Side-chain changes in a minibinder for RNA pseudouridylate synthase

The target was an RNA pseudouridylate synthase from Eubacteriales.

Target sequence: MKKYRILYEDKDLLAVYKPAGVATQSARPTVPDLMSMLQNEMILRGEKIQLRLVNRLDQPVEGILLVAKNRDAAADLSRQAADHTRMEKWYQALVCGKLPEKEGMLVDYLTEDARANRSGVCTPDTPGAKECRLSYRVLEEGGGWSLVEIRLLTGRRHQIRVQMAHAGAPVMGDRKYGKADPGSRGLALCSFRLTFCHPRTGEVLSFQIDPAFPVPPTAL

Starting binder sequence: RRRYRLTLEEVPPEPGSSGRAFVLYLESKKEGSDVRKYIQKRITASQVTPESLARLTARLIEEDNR

Modelled complex:
């Protein structure tokens, strides 16, 4: 069964691995989510702290999240999360096909449809449109796929998934913005590296993991 | 036990600054863990000496072990 892991802990924050398929935080009280599981762990330890969410990942996305253990850390880390020059959010994605360039920047405008739980690319003058940016670099290519390193420069709903699909290289396994493929499994998208300033000490810290999603062999 | 790796990387200087700039990365990984932790410090060319690097590294390792 998929399980979260605490990757790092001090008195101000947790860095946590969220497996694919686990919601970050759900409004439904009967649906288990990461924040509820972590809070239960604090209670079992006898700790009287209220964990506070700093950033979120879509339910099918795996990877690193930060969780604050006190109000001051939450305020500081939340400000950093909103400022993509202070917090660097790095992803790896396995995408279908090839991108036109080995590296580049995707700039699009997105609208959100909360009722449909979707985002879509639109024109800048569309009501509610918000600019979204990411930079990318192709790490590896094979027959019909590319492994891409991505830095988010904005944090819009489903941004990577929507922008990659719009660029003609949807994330592999994306049933919402890509084509269904009987051979596909989960979404091949991982928040694999996160860089930020510690909310108390000011140290620049980074945490990095390897993605759990499989990458096809290039020679076969 | 923790494995440490020190990496020194030259980077562009800050706007308005002259001279060479560097970033010192201390990678820390607990044996058996799948996560790598990095602490980074921006330093100047004058700090790239054996004595300064040794002092900074020892301080970073000490802080990592608290």
């Amino acid at each position: 069964m998929k399980k979260y892991r605490i990757l790092y802990e001090d008195k101000d924050l947790l860095a946590v691995y969220k497996p694919a398929g686990v919601a970050t935080q759900s409004a439904r009280p009967t649906v288990p989510d990461l924040m509820s599981m972590l809070q239960n762990e604090m209670i079992l330890r006898g700790e009287k702290i209220q964990l506070r969410l700093v950033n979120r990942l879509d339910q099918p996305v795996e990877g690193i999240l930060l969780v604050a253990k006190n109000r001051d850390a939450a305020a500081d880390l939340s400000r950093q999360a909103a400022d993509h020059t202070r917090m660097e959010k790095w992803y790896q994605a396995l995408v279908c096909g090839k991108l036109p360039e080995k590296e580049g920047m995707l700039v699009d405008y997105l609208t959100e449809d909360a009722r449909a739980n979707r985002s879509g690319v639109c024109t800048p003058d569309t009501p509610g449109a918000k600019e979204c940016r990411l930079s990318y670099r192709v790490l590896e290519e094979g027959g019909g796929w590319s492994l891409v390193e991505i830095r988010l420069l904005t944090g819009r709903r489903h941004q990577i998934r929507v922008q990659m699909a719009h660029a003609g290289a949807p994330v592999m396994g994306d049933r919402k913005y890509g084509k269904a493929d009987p051979g596909s499994r989960g979404l091949a998208l991982c928040s694999f590296r996160l860089t930020f300033c510690h909310p108390r000490t000011g140290e620049v810290l980074s945490f990095q993991i390897d993605p759990a999603f499989p990458v096809p062999p290039t020679a076969l | 036990r923790r494995r440490y790796r020190l990496t020194l990387e030259e980077v562009p200087p800050e706007p308005g600054s002259s001279g060479r700039a560097f970033v010192l990365y201390l990678e820390s990984k607990k044996e058996g863990s799948d996560v790598r932790k990095y602490i980074q410090k921006r330093i100047t060319a004058s700090q790239v000496t054996p004595e300064s690097l040794a002092r900074l590294t020892a301080r970073l390792i000490e802080e990592d072990n608290r």

All structures and changes in binding described here were predicted by computer, not measured in the lab.

Under L60F, in the binder's helix, predicted binding to the target was worse than for the starting design. Neither version could be placed on the target with confidence, so no contacts explained why the aromatic ring fared worse than leucine.

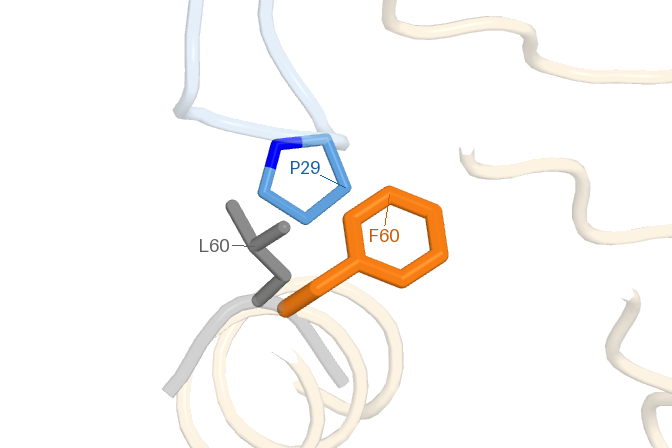
L60F near target Pro29, with the old binder laid onto the new pose (old side chain gray, new one orange, target residues blue). Each close-up shows one of several predicted models, with close polar atoms joined by dashes; the description keeps to bonds found in a majority of the models.

As a variant of the starting design, R36H, in the binder's third strand, was a weaker predicted binder. Histidine is shorter than arginine and mostly uncharged, but the pose remained uncertain and offered no explanation.

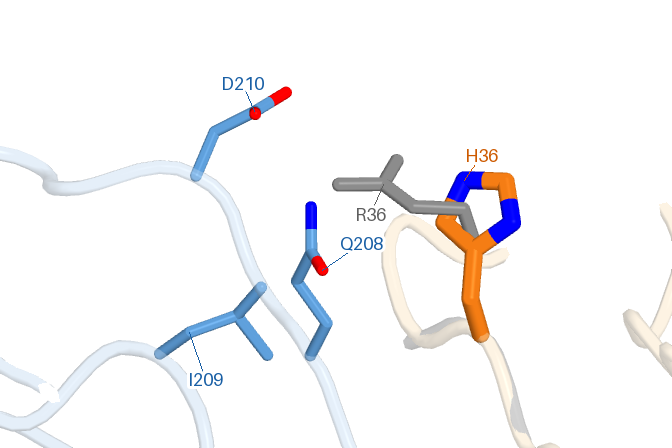
R36H with target Gln208, Ile209 and Asp210.

With R36E and K37Y swapped in together, the binder ended up weaker than the start in the prediction. The pair removed two positive charges from the third strand and added a negative one. Again there was no reliable pose to interpret, and the starting sequence stayed in place.

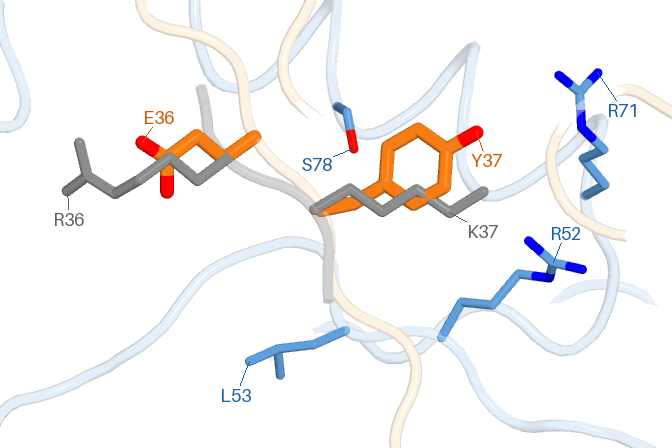
R36E and K37Y with target Arg52, Leu53, Arg71 and Ser78, the old binder laid onto the new pose.

Under Y38W, further along that strand, modelled binding was better. The binder now took up a definite position, with its Trp38 lying against target Arg193, Ser206 and Gln208. It also formed hydrogen bonds with Ser206, including the backbone-to-backbone kind that joins strands in a sheet. The larger ring system may have steadied this pairing by covering more of the target's strand. Y38W was carried forward.

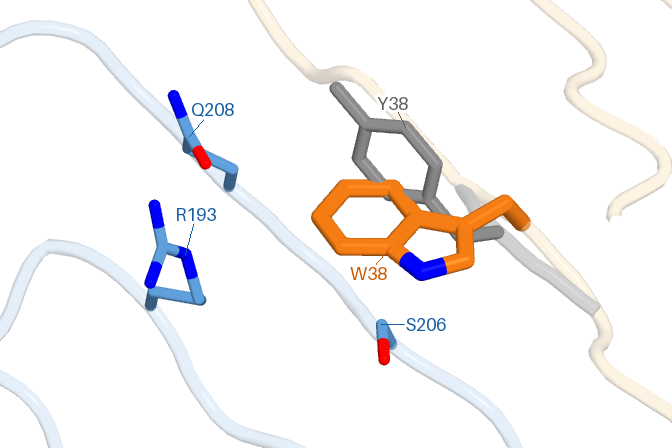
Y38W with target Arg193, Ser206 and Gln208.

As a variant of the best design so far, the helix pair E63M and D64A was predicted to bind far more strongly. Binder Glu63 had sat near target Glu203, one negative charge beside another, whereas Met63 packed against that residue. Position 64 had no consistent contact before or after. Elsewhere, binder Asp34 gained contacts with target Ile209 and Asp210, while binder Val35 and Lys37 lost some packing. Relief of charge repulsion was a plausible cause, although neither change was tried alone. Both were kept.

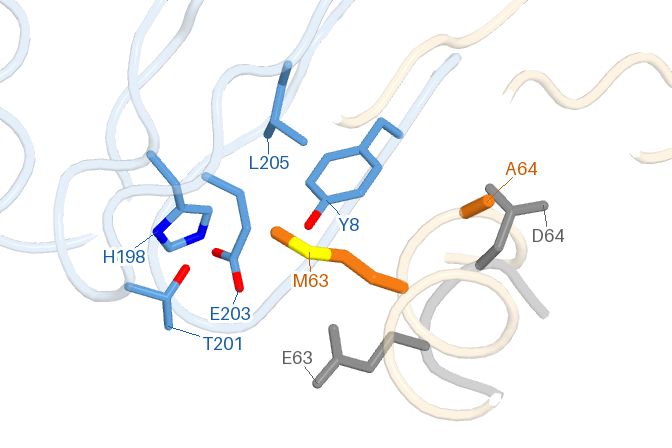
E63M and D64A with target Tyr8, Glu203 and Leu205, the old binder laid onto the new pose.

Swapping in M63D left a far weaker predicted binder than the best design so far. In place of the methionine resting on target Glu203 there was an acid again, and the binder no longer had a dependable pose. This supported the idea that the patch disfavored negative charge. Met63 stayed.

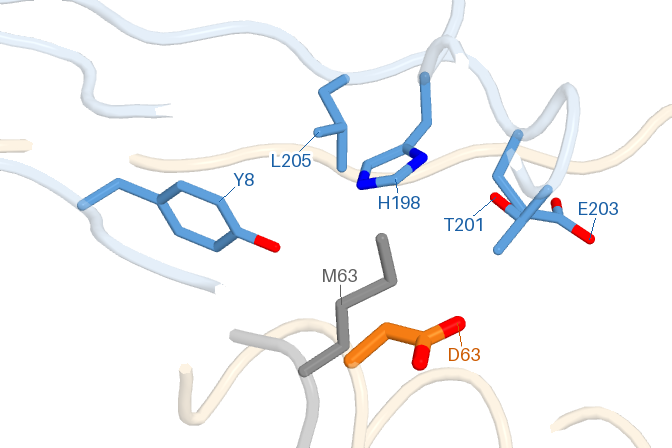
M63D with target Tyr8, His198, Thr201, Glu203 and Leu205.

Under Y25E, in the binder's second strand, computed binding was better. Neither tyrosine nor glutamate made lasting contact with the target, and the binder even gave up some packing, from its Gln40 to target Val204 and from its Lys41 to target Glu203. The contacts did not explain the gain. Y25E joined the best design so far.

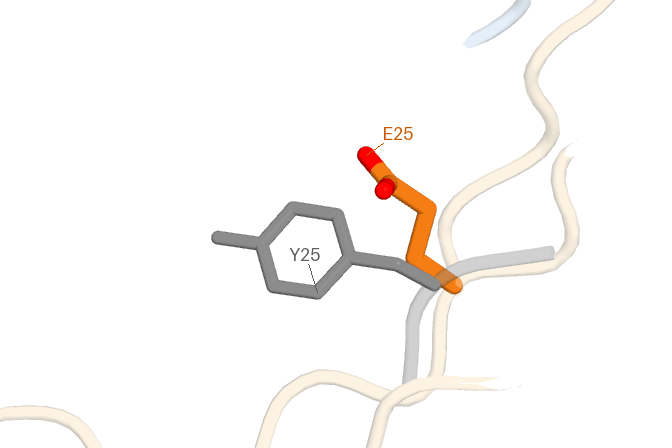
Y25E, with no target residue close enough to be drawn.

The design combining Q40I, in the third strand, with R66Y, at the binder's C-terminus, was a far weaker predicted binder than the best so far. Ile40 preserved the backbone hydrogen bond to target Val204 and added packing there. Binder Arg66 had made a salt bridge to target Asp10, a hydrogen bond to Tyr8 and a backbone hydrogen bond to Glu9, whereas Tyr66 merely leaned on Tyr8 and Glu9. Binder Asp34 also let go of target Ile209 and Asp210. Losing the arginine's polar bonds was a likely cost, but this design could not separate the two changes. Neither was kept.

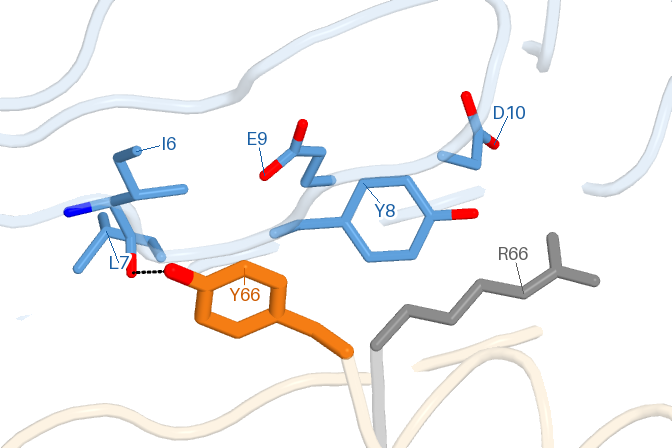
R66Y with target Ile6, Leu7, Tyr8, Glu9 and Asp10.

With V35L swapped into the loop before the third strand, the binder was expected to bind about as well as the best design so far. Valine had only grazed target Arg5, Leu7, Gln208 and Ile209, and the longer leucine settled against Leu7. That extra hydrophobic contact brought no clear advantage, so Val35 remained.

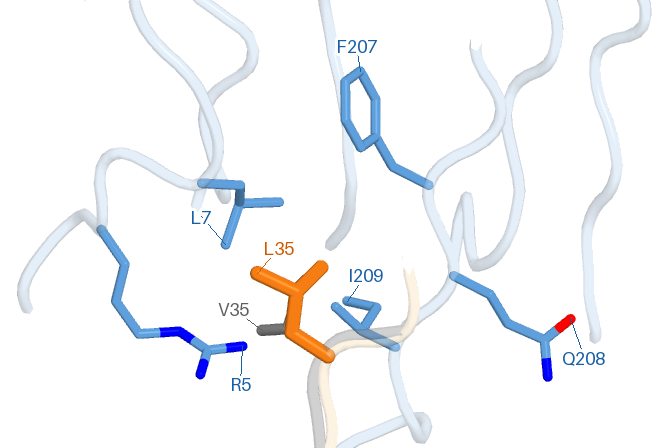
V35L with target Arg5, Leu7, Phe207, Gln208 and Ile209.

Under R36T, predicted binding was essentially unaffected. Binder Arg36 had held target Gln208 through a hydrogen bond between backbones, which threonine made too. Such a bond needs no particular side chain, which probably explained the tolerance. Binder Asp34 stopped packing against target Ile209 at no evident cost. The change was not adopted.

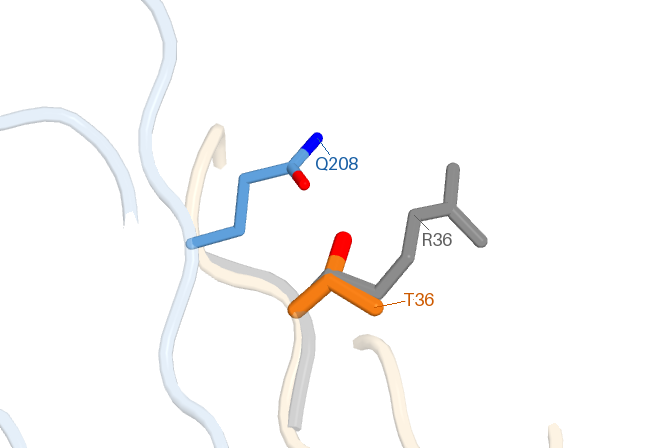
R36T with target Gln208.

As a variant of the best design so far, I39K was a far weaker binder in the prediction. Ile39, on the binder's third strand, had nestled against target Glu203 and Leu205, and with lysine the pose became uncertain. A positive charge might seem a good partner for Glu203, but this spot appeared to need a nonpolar side chain against the leucine and the carbon stem of the glutamate.

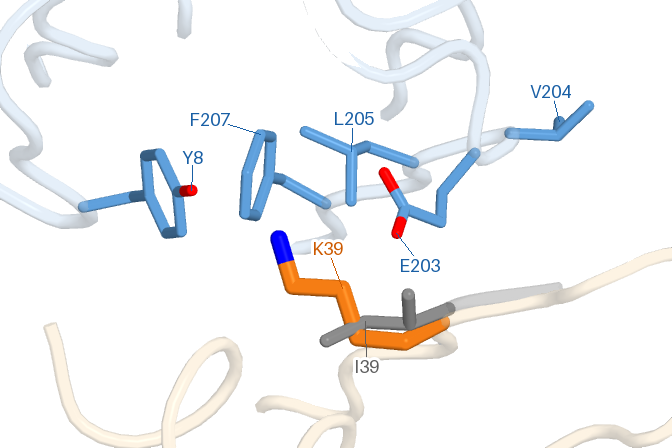
I39K with target Tyr8, Glu203, Leu205 and Phe207, the variant laid onto the earlier design's pose.

Swapping in I39V left modelled binding about level with the best design so far. Valine is one carbon smaller than isoleucine but similarly branched and hydrophobic, and it still reached target Glu203 and Leu205. Chemical character seemed to count for more here than exact size. Ile39 was retained.

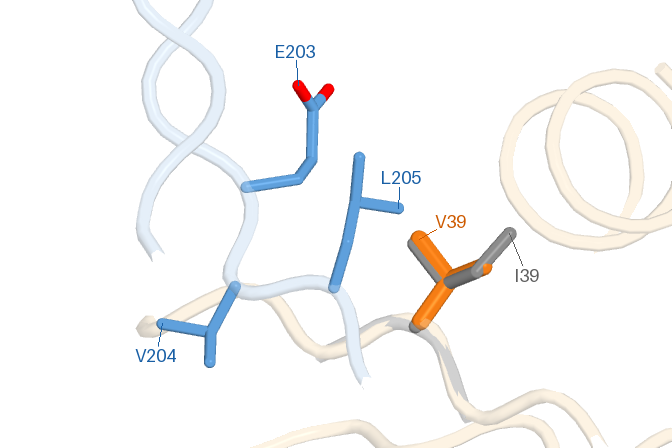
I39V with target Glu203, Val204 and Leu205.

Under K37Y, this time on its own, predicted binding was far worse. Binder Lys37 had lain against target Phe207 while hydrogen bonding to the backbone of Leu7, linking two target strands. Tyrosine kept only the Phe207 contact. Binder Asp34 also lost its hold on target Ile209 and Asp210, and binder Met63 came off target Glu203. A rigid ring probably could not copy the reach of the flexible lysine, which stayed.

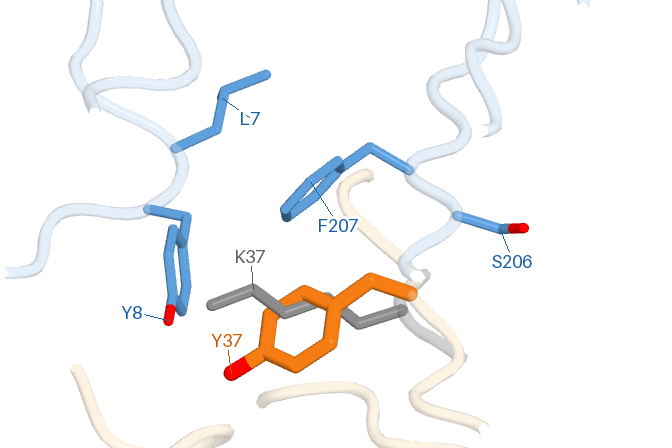
K37Y with target Leu7, Tyr8, Ser206 and Phe207.

The R36L variant was computed to be about as effective a binder as the best design so far. Like threonine, leucine maintained the backbone pairing with target Gln208. Binder Trp38 regained packing with target Arg193 and a hydrogen bond to Ser206, both of which had lapsed since it was introduced, but the outcome hardly moved. Arg36 stayed.

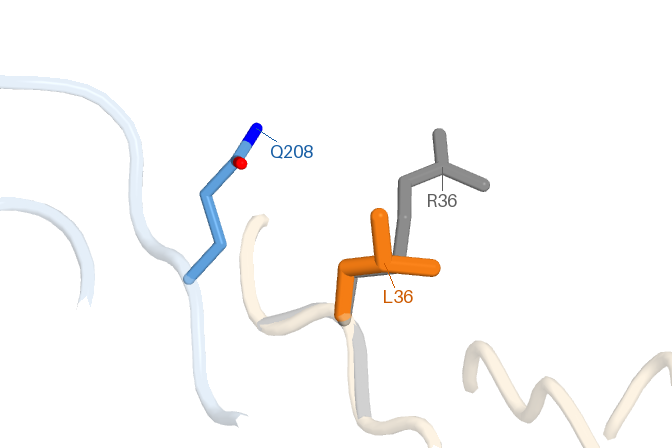
R36L with target Gln208.

With R66I swapped in, the binder ended up far weaker in the prediction. Isoleucine still touched target Tyr8 and Asp10, but the salt bridge to Asp10 and the hydrogen bonds to Tyr8 and Glu9 were gone. Replacing the binder's terminal arginine was thus enough for a large loss, suggesting that this polar site needed charge and hydrogen bonding as well as bulk.

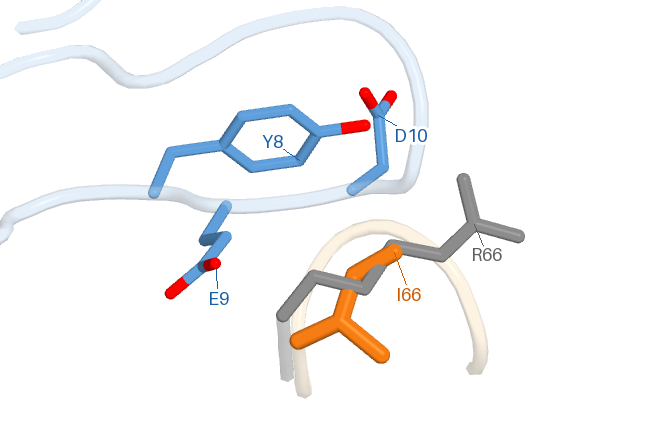
R66I with target Tyr8, Glu9 and Asp10.

Under W38L, modelled binding was worse than for the best design so far. Leucine held on to target Ser206 through both backbone bonding and packing, but it no longer covered Gln208. Binder Arg66 also lost its hydrogen bond to target Tyr8. The broad face of tryptophan seemed better able to span neighboring side chains on the target's strand.

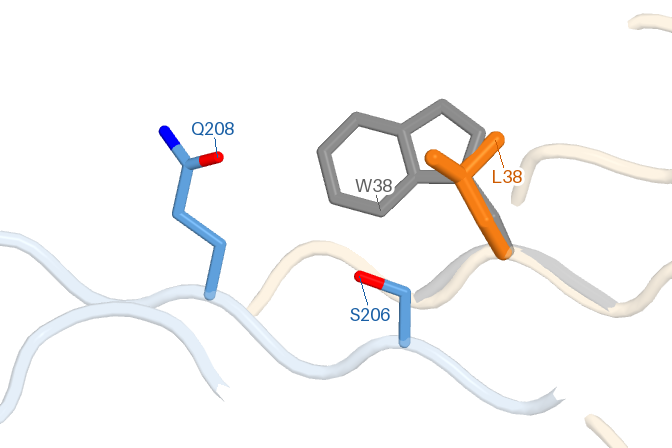
W38L with target Ser206 and Gln208.

As a variant of the best design so far, W38Y with M63Y was a far weaker predicted binder. Tyr38, like leucine, kept target Ser206 and lost Gln208. On the binder's helix, Tyr63 reached more of the target than methionine had, touching Tyr8, Thr201, Glu203 and Leu205 and hydrogen bonding to Thr201 and Glu203. Binder Val35 gained contact with target Ile209, while binder Asp34 left Ile209 and Asp210. Earlier designs suggested that removing tryptophan contributed to the loss, but the effect of Tyr63, for all its contacts, remained unknown. Neither change was kept.

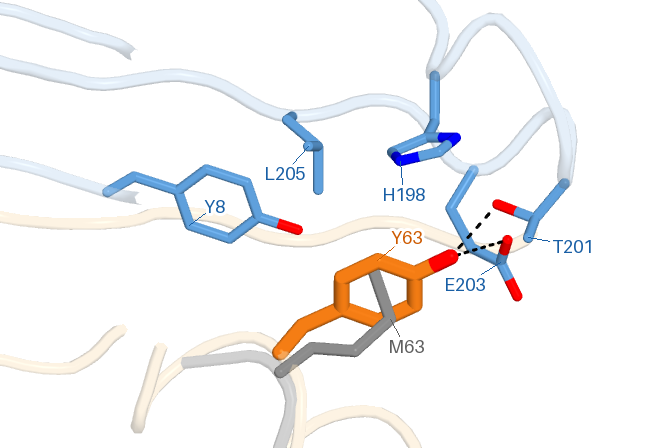
M63Y with target Tyr8, His198, Thr201, Glu203 and Leu205.

Swapping in I39R gave a binder expected to be far weaker than the best design so far. Where isoleucine had fitted against target Glu203 and Leu205, arginine left no trustworthy pose. As with lysine, a long, charged side chain appeared unsuited to the spot.

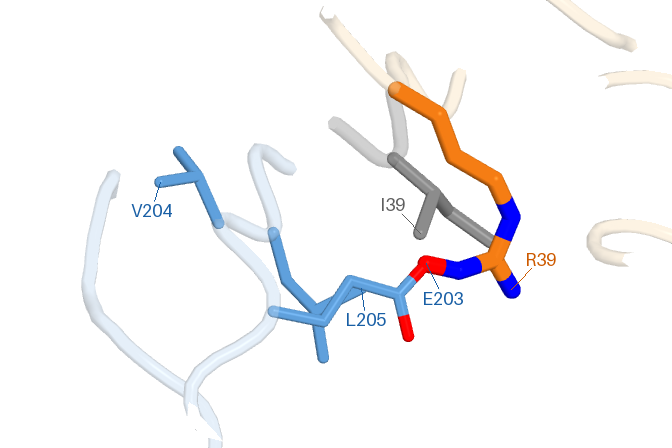
I39R with target Glu203, Val204 and Leu205.

The best design overall carried Y25E, Y38W, E63M and D64A. It had a confidently modelled interface and was predicted to bind far better than the start.

Its sequence: RRRYRLTLEEVPPEPGSSGRAFVLELESKKEGSDVRKWIQKRITASQVTPESLARLTARLIEMANR

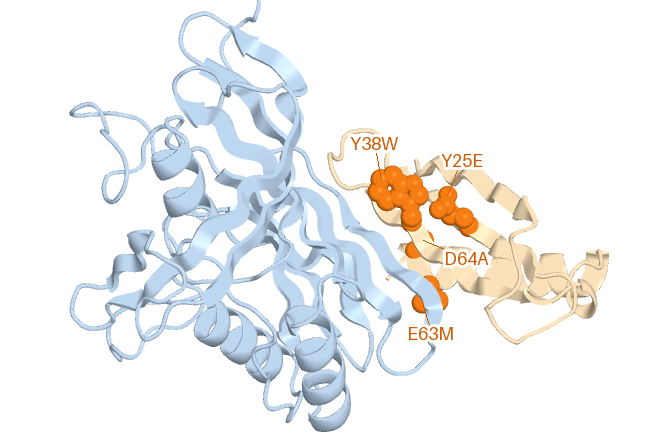
The whole final complex, with the target pale blue, the binder pale orange and side chains that differ from the start as orange spheres.

Taken together, the predictions favored a binder that paired a strand with the target, using the backbone of binder positions 36, 38 and 40 to hold target Gln208, Ser206 and Val204. On that binder strand they favored a broad tryptophan at 38, a branched hydrophobic isoleucine or valine at 39, and a lysine at 37 that could reach the backbone of target Leu7. Beyond the strand, they favored an uncharged methionine at binder position 63 against target Glu203, which also formed a salt bridge with binder Arg59, and an arginine at 66 to engage target Tyr8, Glu9 and Asp10. Binder Asp34 added a salt bridge to target Arg5, although neither it nor Arg59 was varied.

There was more freedom at binder position 35, which accepted leucine, and at 36, which accepted threonine or leucine, though histidine fared worse in the starting design. Glutamate at 25 was favored without a steady target contact. The choices the predictions argued against in the binder were an acid at 63, a positive charge at 39, a smaller side chain at 38, tyrosine at 37, and trading the polar bonds of Arg66 for packing alone.